Reading a minibinder's interface with ribosomal protein eS24

An arginine projects from a strand of the target, with lysines to one side and a leucine-rich loop to the other. The target is the small ribosomal subunit protein eS24 from a Candidatus Woesearchaeota archaeon, possibly just one domain of it, and the binder is a 79-residue design with two helices. Every structure and outcome here comes from a computer prediction, and none from a laboratory measurement.

Target sequence: MEIGKLKEIEMPLLARKRIKFDLEHPGSSTPSKQALKEEIAKKYGTKPELVAIRHIYTRFGLQKAKVIANIYEDEKTLKYLEPPKGKKSEPKKAAK

Starting binder: GSSEEEEEREYRRLRRELMREFMREWRETMRRAMRLKAPNLSREERRRLYRAIYRELMAEIEEDVESEVEDMMERRRRQ

Folding the sequences together gives this model.
């Protein structure tokens, strides 16, 4: 996979760096969140556990995606600031 | 007739929906950040911290929403 048009924003108050980039994955499906975490961790010299994938916006038929992720300074802050998948204040969609 | 007007209405609808979704994520992040960083802060210190984090989060969300809405509209035009 190839990463392009990388933008980085430091968020010192949240002890994280927010990154946005284009992802090209010719010949394959969109990478999983775990695969993205590992690739980002390699690029930044950190651990996959310190990377949170916020959004993956796929491009229909183009084998491209736009990825938004946060890279934290420590796992405690990540676990505190990143909600569990699907956790919201709204009612759960699966009532049962 | 008014396909341009209909497209602009759809654009604004999508933008509003995405903004609402991102604002929910934003509010939850803000709530958690304030719980983490603000115990023992005075009321004024909490307000100042809130505004600083607000600026960091809001500017990026607006850019993200605009970019995603443009991608969604582009996909619709190709169909």
């Amino acid at each position: 996979m190839e990463i392009g048009k990388l933008k980085e924003i430091e968020m010192p108050l949240l002890a994280r760096k927010r990154i946005k980039f284009d992802l090209e994955h010719p010949g394959s499906s969109t990478p999983s969140k775990q695969a993205l975490k590992e690739e980002i961790a390699k690029k930044y010299g950190t651990k996959p556990e310190l990377v949170a994938i916020r959004h993956i916006y796929t491009r229909f038929g183009l084998q491209k995606a736009k990825v938004i992720a946060n890279i934290y300074e420590d796992e405690k802050t990540l676990k505190y600031l990143e909600p569990p998948k699907g956790k919201k204040s709204e009612p759960k969609k699966a009532a049962k | 007739g008014s396909s341009e007007e209909e497209e602009e209405r759809e654009y604004r609808r999508l933008r509003r929906e995405l903004m609402r979704e991102f604002m929910r994520e934003w509010r939850e992040t803000m709530r958690r950040a304030m719980r983490l960083k603000a115990p023992n802060l005075s009321r004024e210190e909490r307000r100042r911290l809130y505004r600083a984090i607000y600026r960091e989060l809001m500017a990026e969300i607006e850019e993200d929403v605009e970019s995603e809405v443009e991608d969604m509209m582009e996909r619709r035009r190709r169909q």

That arginine is the target's R18. At the start, the binder's second helix runs past it, from the loop bearing L13 and L14 to the region of R59 and F60. The first helix meets the target's R54, H55, Y57, Y80 and L81. Each mutant is made from the running best, initially the starting binder, and is compared with it.

1. Problem: What is the expected affinity change for the R24H, T29M, K37V mutant? Solution: A predicted decrease. All three mutations lie in the first helix. R24 has no lasting contact, T29 grazes the target's R16 and L81, and K37 rests against the target's L13 while hydrogen bonding to its backbone. A valine side chain cannot make that bond, which may matter, but the mutant cannot be placed reliably on the target and no one mutation can be blamed.

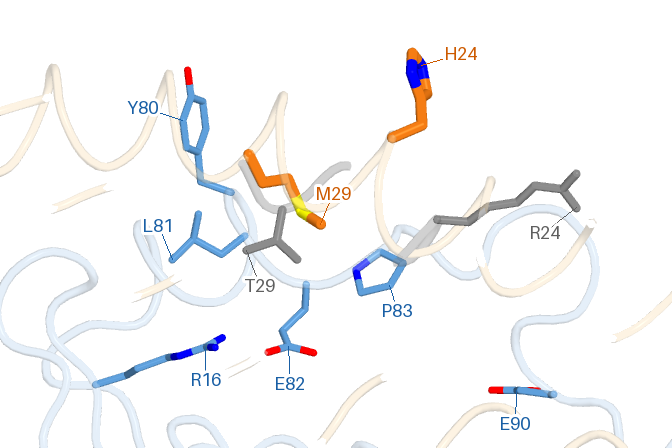
T29M and R24H near the target's R16, Y80 and L81, with old side chains in gray, new ones in orange and target residues in blue. Throughout, dashed lines are the polar contacts of just the one model drawn; the description keeps to bonds found in a majority of the models.

2. Problem: Up, down or flat: how does the I53W, E56F mutant affect predicted binding? Solution: Down. In the second helix, I53 lies against the target's L13 and L14, and E56 against its M11 and L13. Aromatic rings might seem suited to so greasy a patch, yet the mutant's position on the target becomes uncertain. One or both rings may be too bulky.

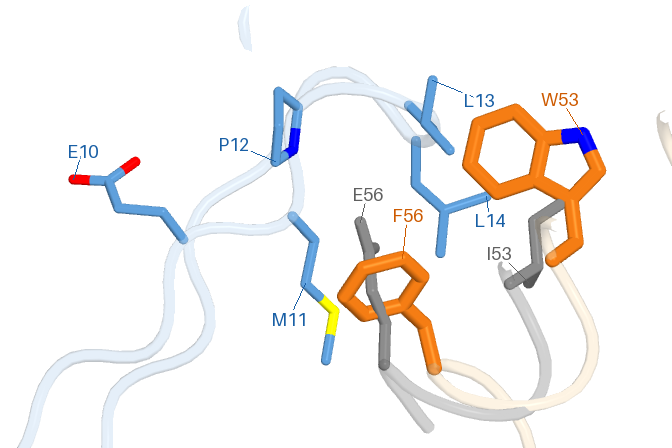
E56F and I53W beside the target's M11, P12, L13 and L14.

3. Problem: In which direction, if any, does the E28R, E63D, D71H mutant move predicted binding? Solution: Upward, and it becomes the running best. In the second helix, the shorter D63 keeps the salt bridges of E63 to the target's K7 and K20 and also engages R18. H71 gives up those of D71 to the target's R59 and K66 and settles against Y57. In the first helix, R28 brushes the target's P83 and P84, where E28 had no regular partner. The binder shifts, and its E68 gains a hydrogen bond to the target's Y57. A closer fit to the basic cluster and the tyrosine is plausible, but the three mutations share the credit.

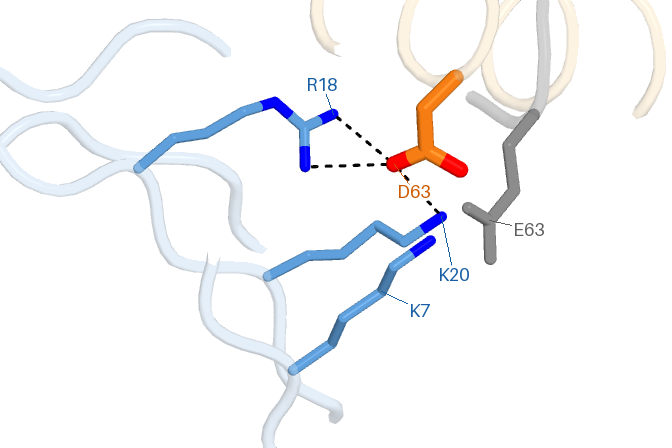
E63D with the target's K7, R18 and K20.

4. Problem: Is the E25N, E60D mutant predicted to be a stronger or weaker binder than the running best? Solution: Weaker. On the first helix, E25 forms a salt bridge with the target's R54, which neutral N25 loses. On the second, E60 lies along the target's M11 and R18 and pairs with R16. As the binder shifts, D60 pairs with R18 instead and leaves M11 and R16 behind. Either position may need the reach of glutamate.

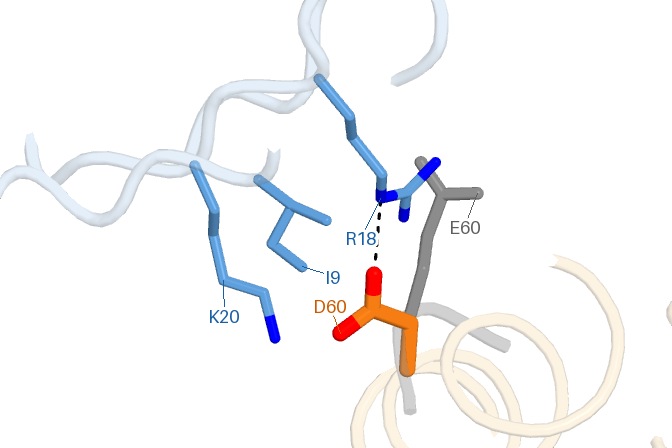
E60D near the target's I9, R18 and K20, with the old binder laid onto the new pose.

5. Problem: Does R35G hurt the binder's predicted binding? Solution: Yes, it does, although the contacts do not say why. Position 35, in the first helix, only skims the target's Y80 both before and after. Glycine tends to loosen helices, so the cost may lie in the binder's own structure here.

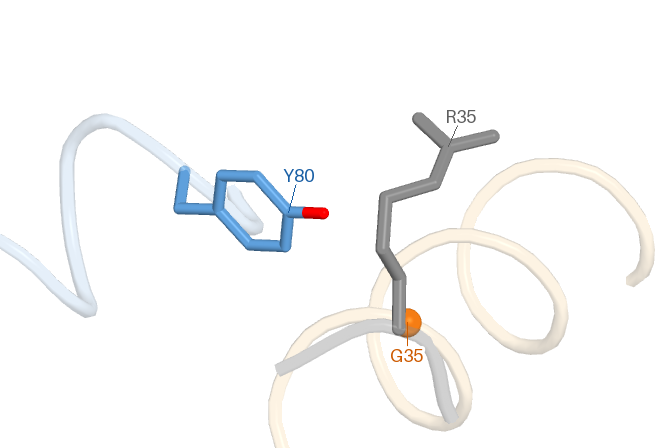
R35G next to the target's Y80.

6. Problem: Is the L57R mutant predicted to retain, exceed or fall short of the binding of the running best? Solution: It falls far short. The binder's L57, in the second helix, nestles against the target's L14, and with arginine there no dependable arrangement of the complex emerges. The likely trouble is a charge forced into a nonpolar contact, on a face of the target already rich in arginine.

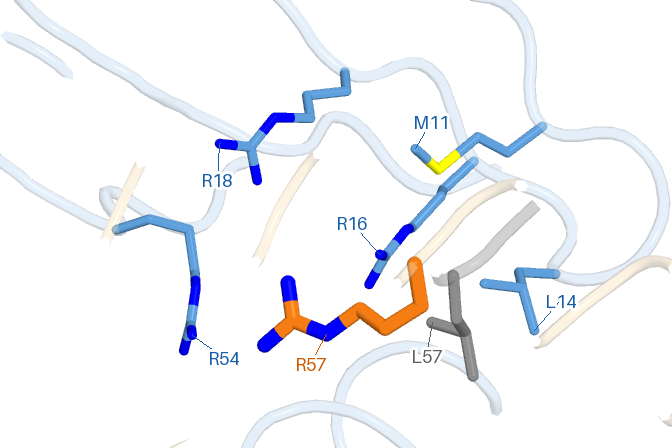
L57R among the target's M11, L14, R16, R18 and R54.

7. Problem: What affinity change is expected for E74Y? Solution: None to speak of, so the running best stands. Late in the second helix, E74 forms a salt bridge with the target's R59. Y74 instead leans on R59 and hydrogen bonds to the backbone of the target's F60, apparently an even trade.

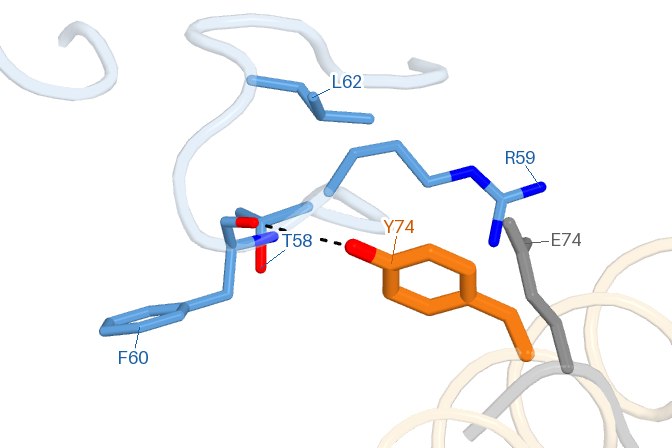
E74Y beside the target's T58, R59 and F60.

8. Problem: Does predicted binding go up, go down or stay flat with T29V, L49N and D64E? Solution: It goes down. T29 sits lightly against the target's R16 and L81, while in the second helix L49 covers the target's L13 and D64 pairs with R18. The mutant has no trustworthy placement. Making position 49 polar could spoil a nonpolar contact, and the longer acid at 64 could crowd R18, but these effects cannot be separated.

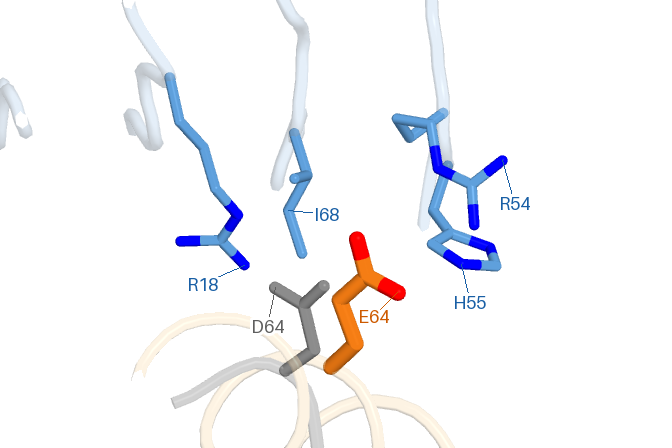
D64E near the target's R18, R54, H55 and I68.

9. Problem: Which way, if at all, does A33E move predicted binding? Solution: Sharply downward. A33, in the first helix, just reaches the target's L14 and L81, and the glutamate mutant finds no convincing pose. A larger, charged side chain between two leucines probably lacks both room and a partner for its charge.

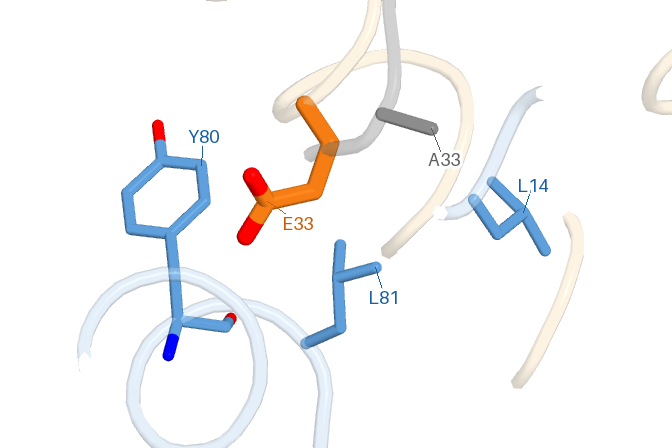
A33E by the target's L14, Y80 and L81, with the mutant laid onto the earlier design's pose.

10. Problem: Is the E10D, R32D, L57F mutant expected to bind more strongly or more weakly than the running best? Solution: More weakly. The binder's E10 has no regular contact. R32, also in the first helix, lies along the target's Y80 and hydrogen bonds to its backbone, and L57 meets the target's L14. The mutant's placement is unreliable. Losing the arginine is a plausible cause, so this result cannot show whether phenylalanine fits at 57.

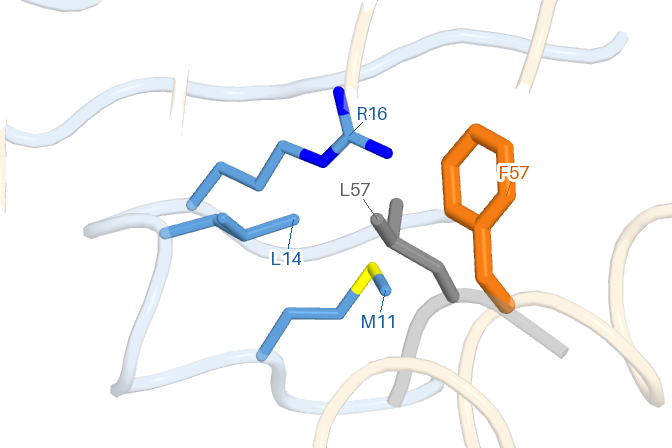
L57F with the target's M11, L14 and R16.

11. Problem: Is E60K predicted to hurt binding? Solution: Yes, it hurts. The binder's E60 rests on the target's M11 and R18 and forms a salt bridge with R16, whereas the lysine mutant has no well-defined pose. Lysine offers length but brings a positive charge toward both arginines, which presumably repel it.

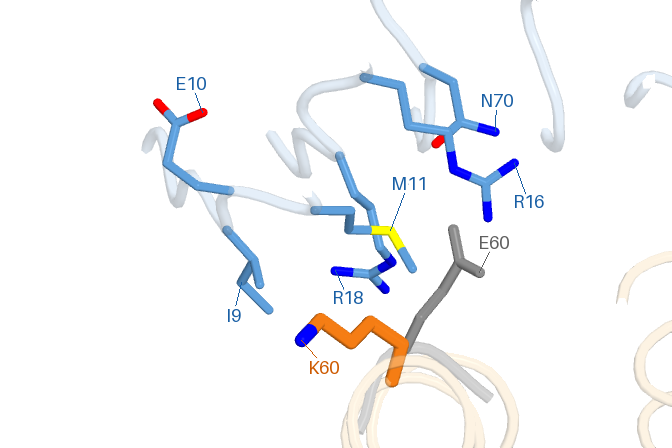
E60K near the target's M11, R16 and R18.

12. Problem: Does L18Y retain, exceed or fall short of the predicted binding of the running best? Solution: It retains it, and is not carried forward. Neither leucine nor tyrosine at this first-helix position keeps in touch with the target. The binder's D63 draws up against the target's K20, to no evident benefit.

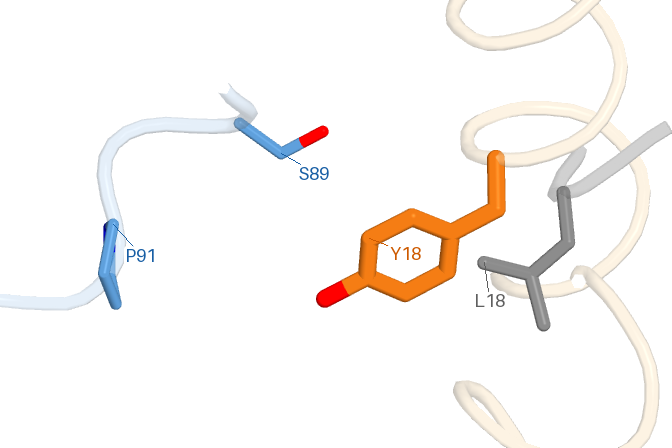
L18Y with the target's S89 and P91.

13. Problem: What is the expected affinity change for R32F? Solution: A predicted decrease. R32 both lies against the target's Y80 and donates a hydrogen bond to its backbone. Phenylalanine could in principle stack on a tyrosine, but its ring cannot donate that bond, and the mutant's pose is uncertain. Nonpolar contact alone seems insufficient here.

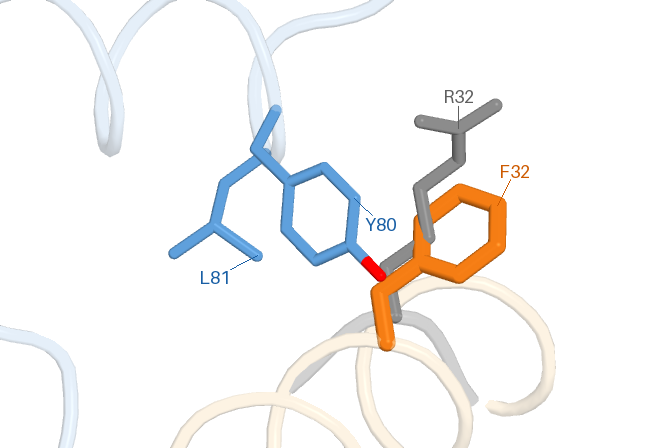
R32F beside the target's Y80 and L81.

14. Problem: Up, down or flat: what does R32D alone do to predicted binding? Solution: Down, again without a reliable pose. Aspartate is short and offers no donor for the backbone of the target's Y80. This mutation could therefore account for the result of mutant 10, and together with R32F it suggests that arginine's length and hydrogen bonding are useful here.

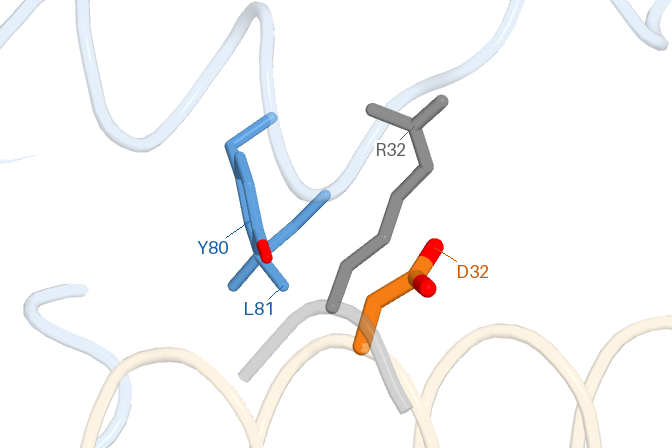
R32D beside the target's Y80 and L81.

15. Problem: In which direction, if any, does the A33V, A52H mutant change predicted binding? Solution: Downward. V33 presses on the target's L14 and L81, and H52, in the second helix, on the target's L13, all of which the alanines only grazed. Meanwhile the binder's D63 loses its salt bridge to the target's K7. Added bulk at either position may wedge the binder out of its fit, so more contact need not mean a better design.

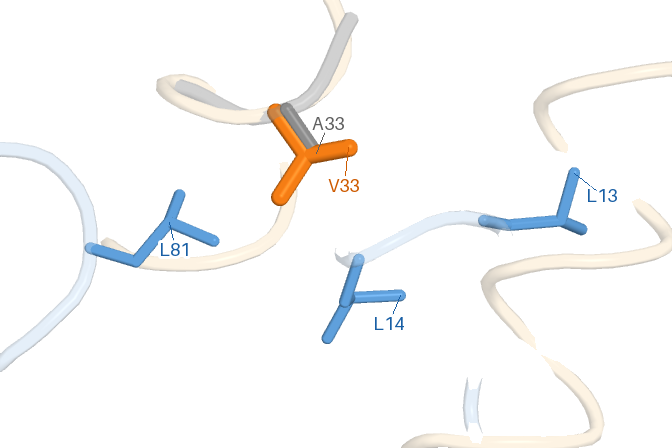
A33V among the target's L13, L14 and L81.

16. Problem: Is the R35Y, E56N, E74W mutant predicted to be stronger or weaker than the running best? Solution: Neither, it is about on par and is set aside. Y35 makes fuller contact with the target's Y80 than R35 does, and the binder's D63 closes on the target's K20. N56 keeps the target's M11 but loses the contact and backbone hydrogen bond that E56 makes with L13. W74 lies against the target's R59 in place of a salt bridge. Gains and losses may cancel, or each may be small.

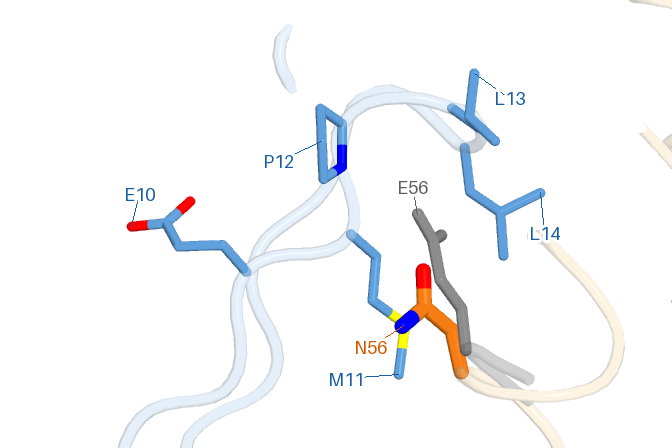
E56N by the target's M11, P12 and L13.

17. Problem: Does D64N hurt predicted binding? Solution: No, it helps greatly, and this mutant becomes the running best. The binder's D64 forms a salt bridge with the target's R18. N64, nearly the same shape but neutral, hydrogen bonds to R18 and also fits against the target's I68. An amide is probably easier to bury beside isoleucine than a carboxylate is, and with the binder's E60 and D63 close by, another negative charge may be surplus.

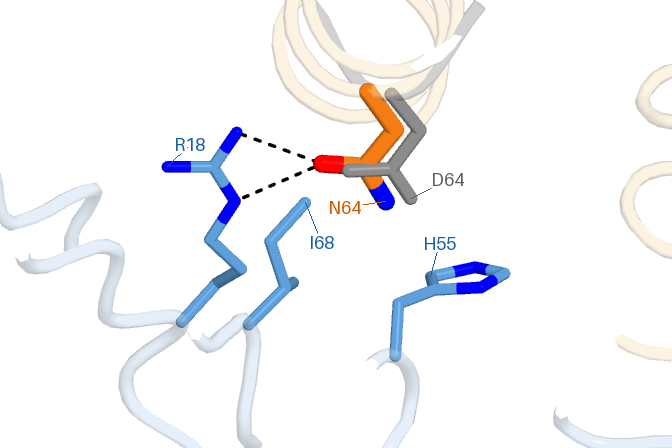
D64N with the target's R18, H55 and I68.

18. Problem: Is the R27A, A52G mutant predicted to retain, exceed or fall short of the binding of the running best? Solution: It exceeds it, and both mutations are kept. Position 27, in the first helix, stays clear of the target, and G52 brushes the target's L13 much as A52 does. The contacts do not explain the gain, nor show which mutation supplies it.

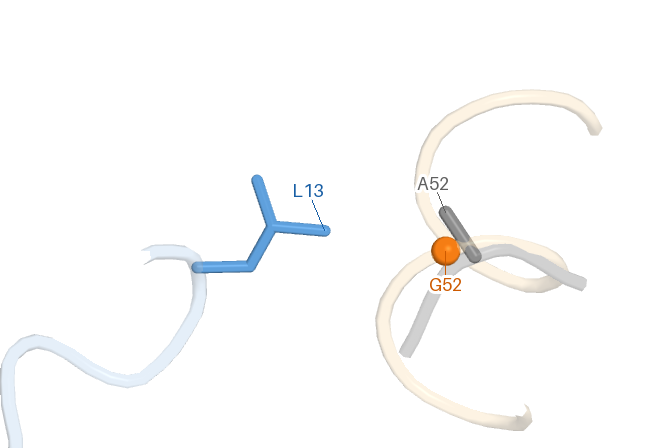
A52G next to the target's L13.

That last mutant is the best design overall, carrying R27A, E28R, A52G, E63D, D64N and D71H. It is predicted to bind far better than the starting binder, and its interface is modelled with confidence.

Final binder: GSSEEEEEREYRRLRRELMREFMREWARTMRRAMRLKAPNLSREERRRLYRGIYRELMAEIEDNVESEVEHMMERRRRQ

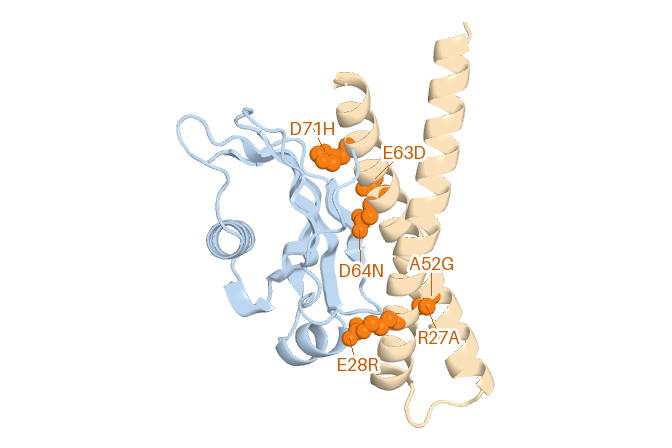
The whole final complex, with the target in pale blue, the binder in pale orange and side chains that differ from the start as orange spheres.

What does this target want from a binder? Around its M11, L13 and L14, the predictions favor moderate nonpolar side chains, the binder's I53 and L57, with E56 reaching the loop's backbone and small residues at 33 and 52. Charge at 33 or 57 is the clearest thing to avoid, and added bulk in this region fares poorly, though it is seen only in combinations. At the target's Y80, they favor the binder's R32 over either an aromatic or an acid, with L36 alongside and no glycine at 35.

Across the target's basic strands, the predictions favor well-placed acids: the binder's E60 for R16, D63 for K7, R18 and K20, and E25 for R54. The evidence for the last two comes from combined mutations, while lysine at 60 is unfavorable by itself. The binder's E68 and H71 meet the target's Y57, and position 74 accepts an acid or an aromatic. At binder position 64, between the target's R18 and I68, the predictions strongly favor a neutral asparagine that can hydrogen bond to one neighbor and lie against the other.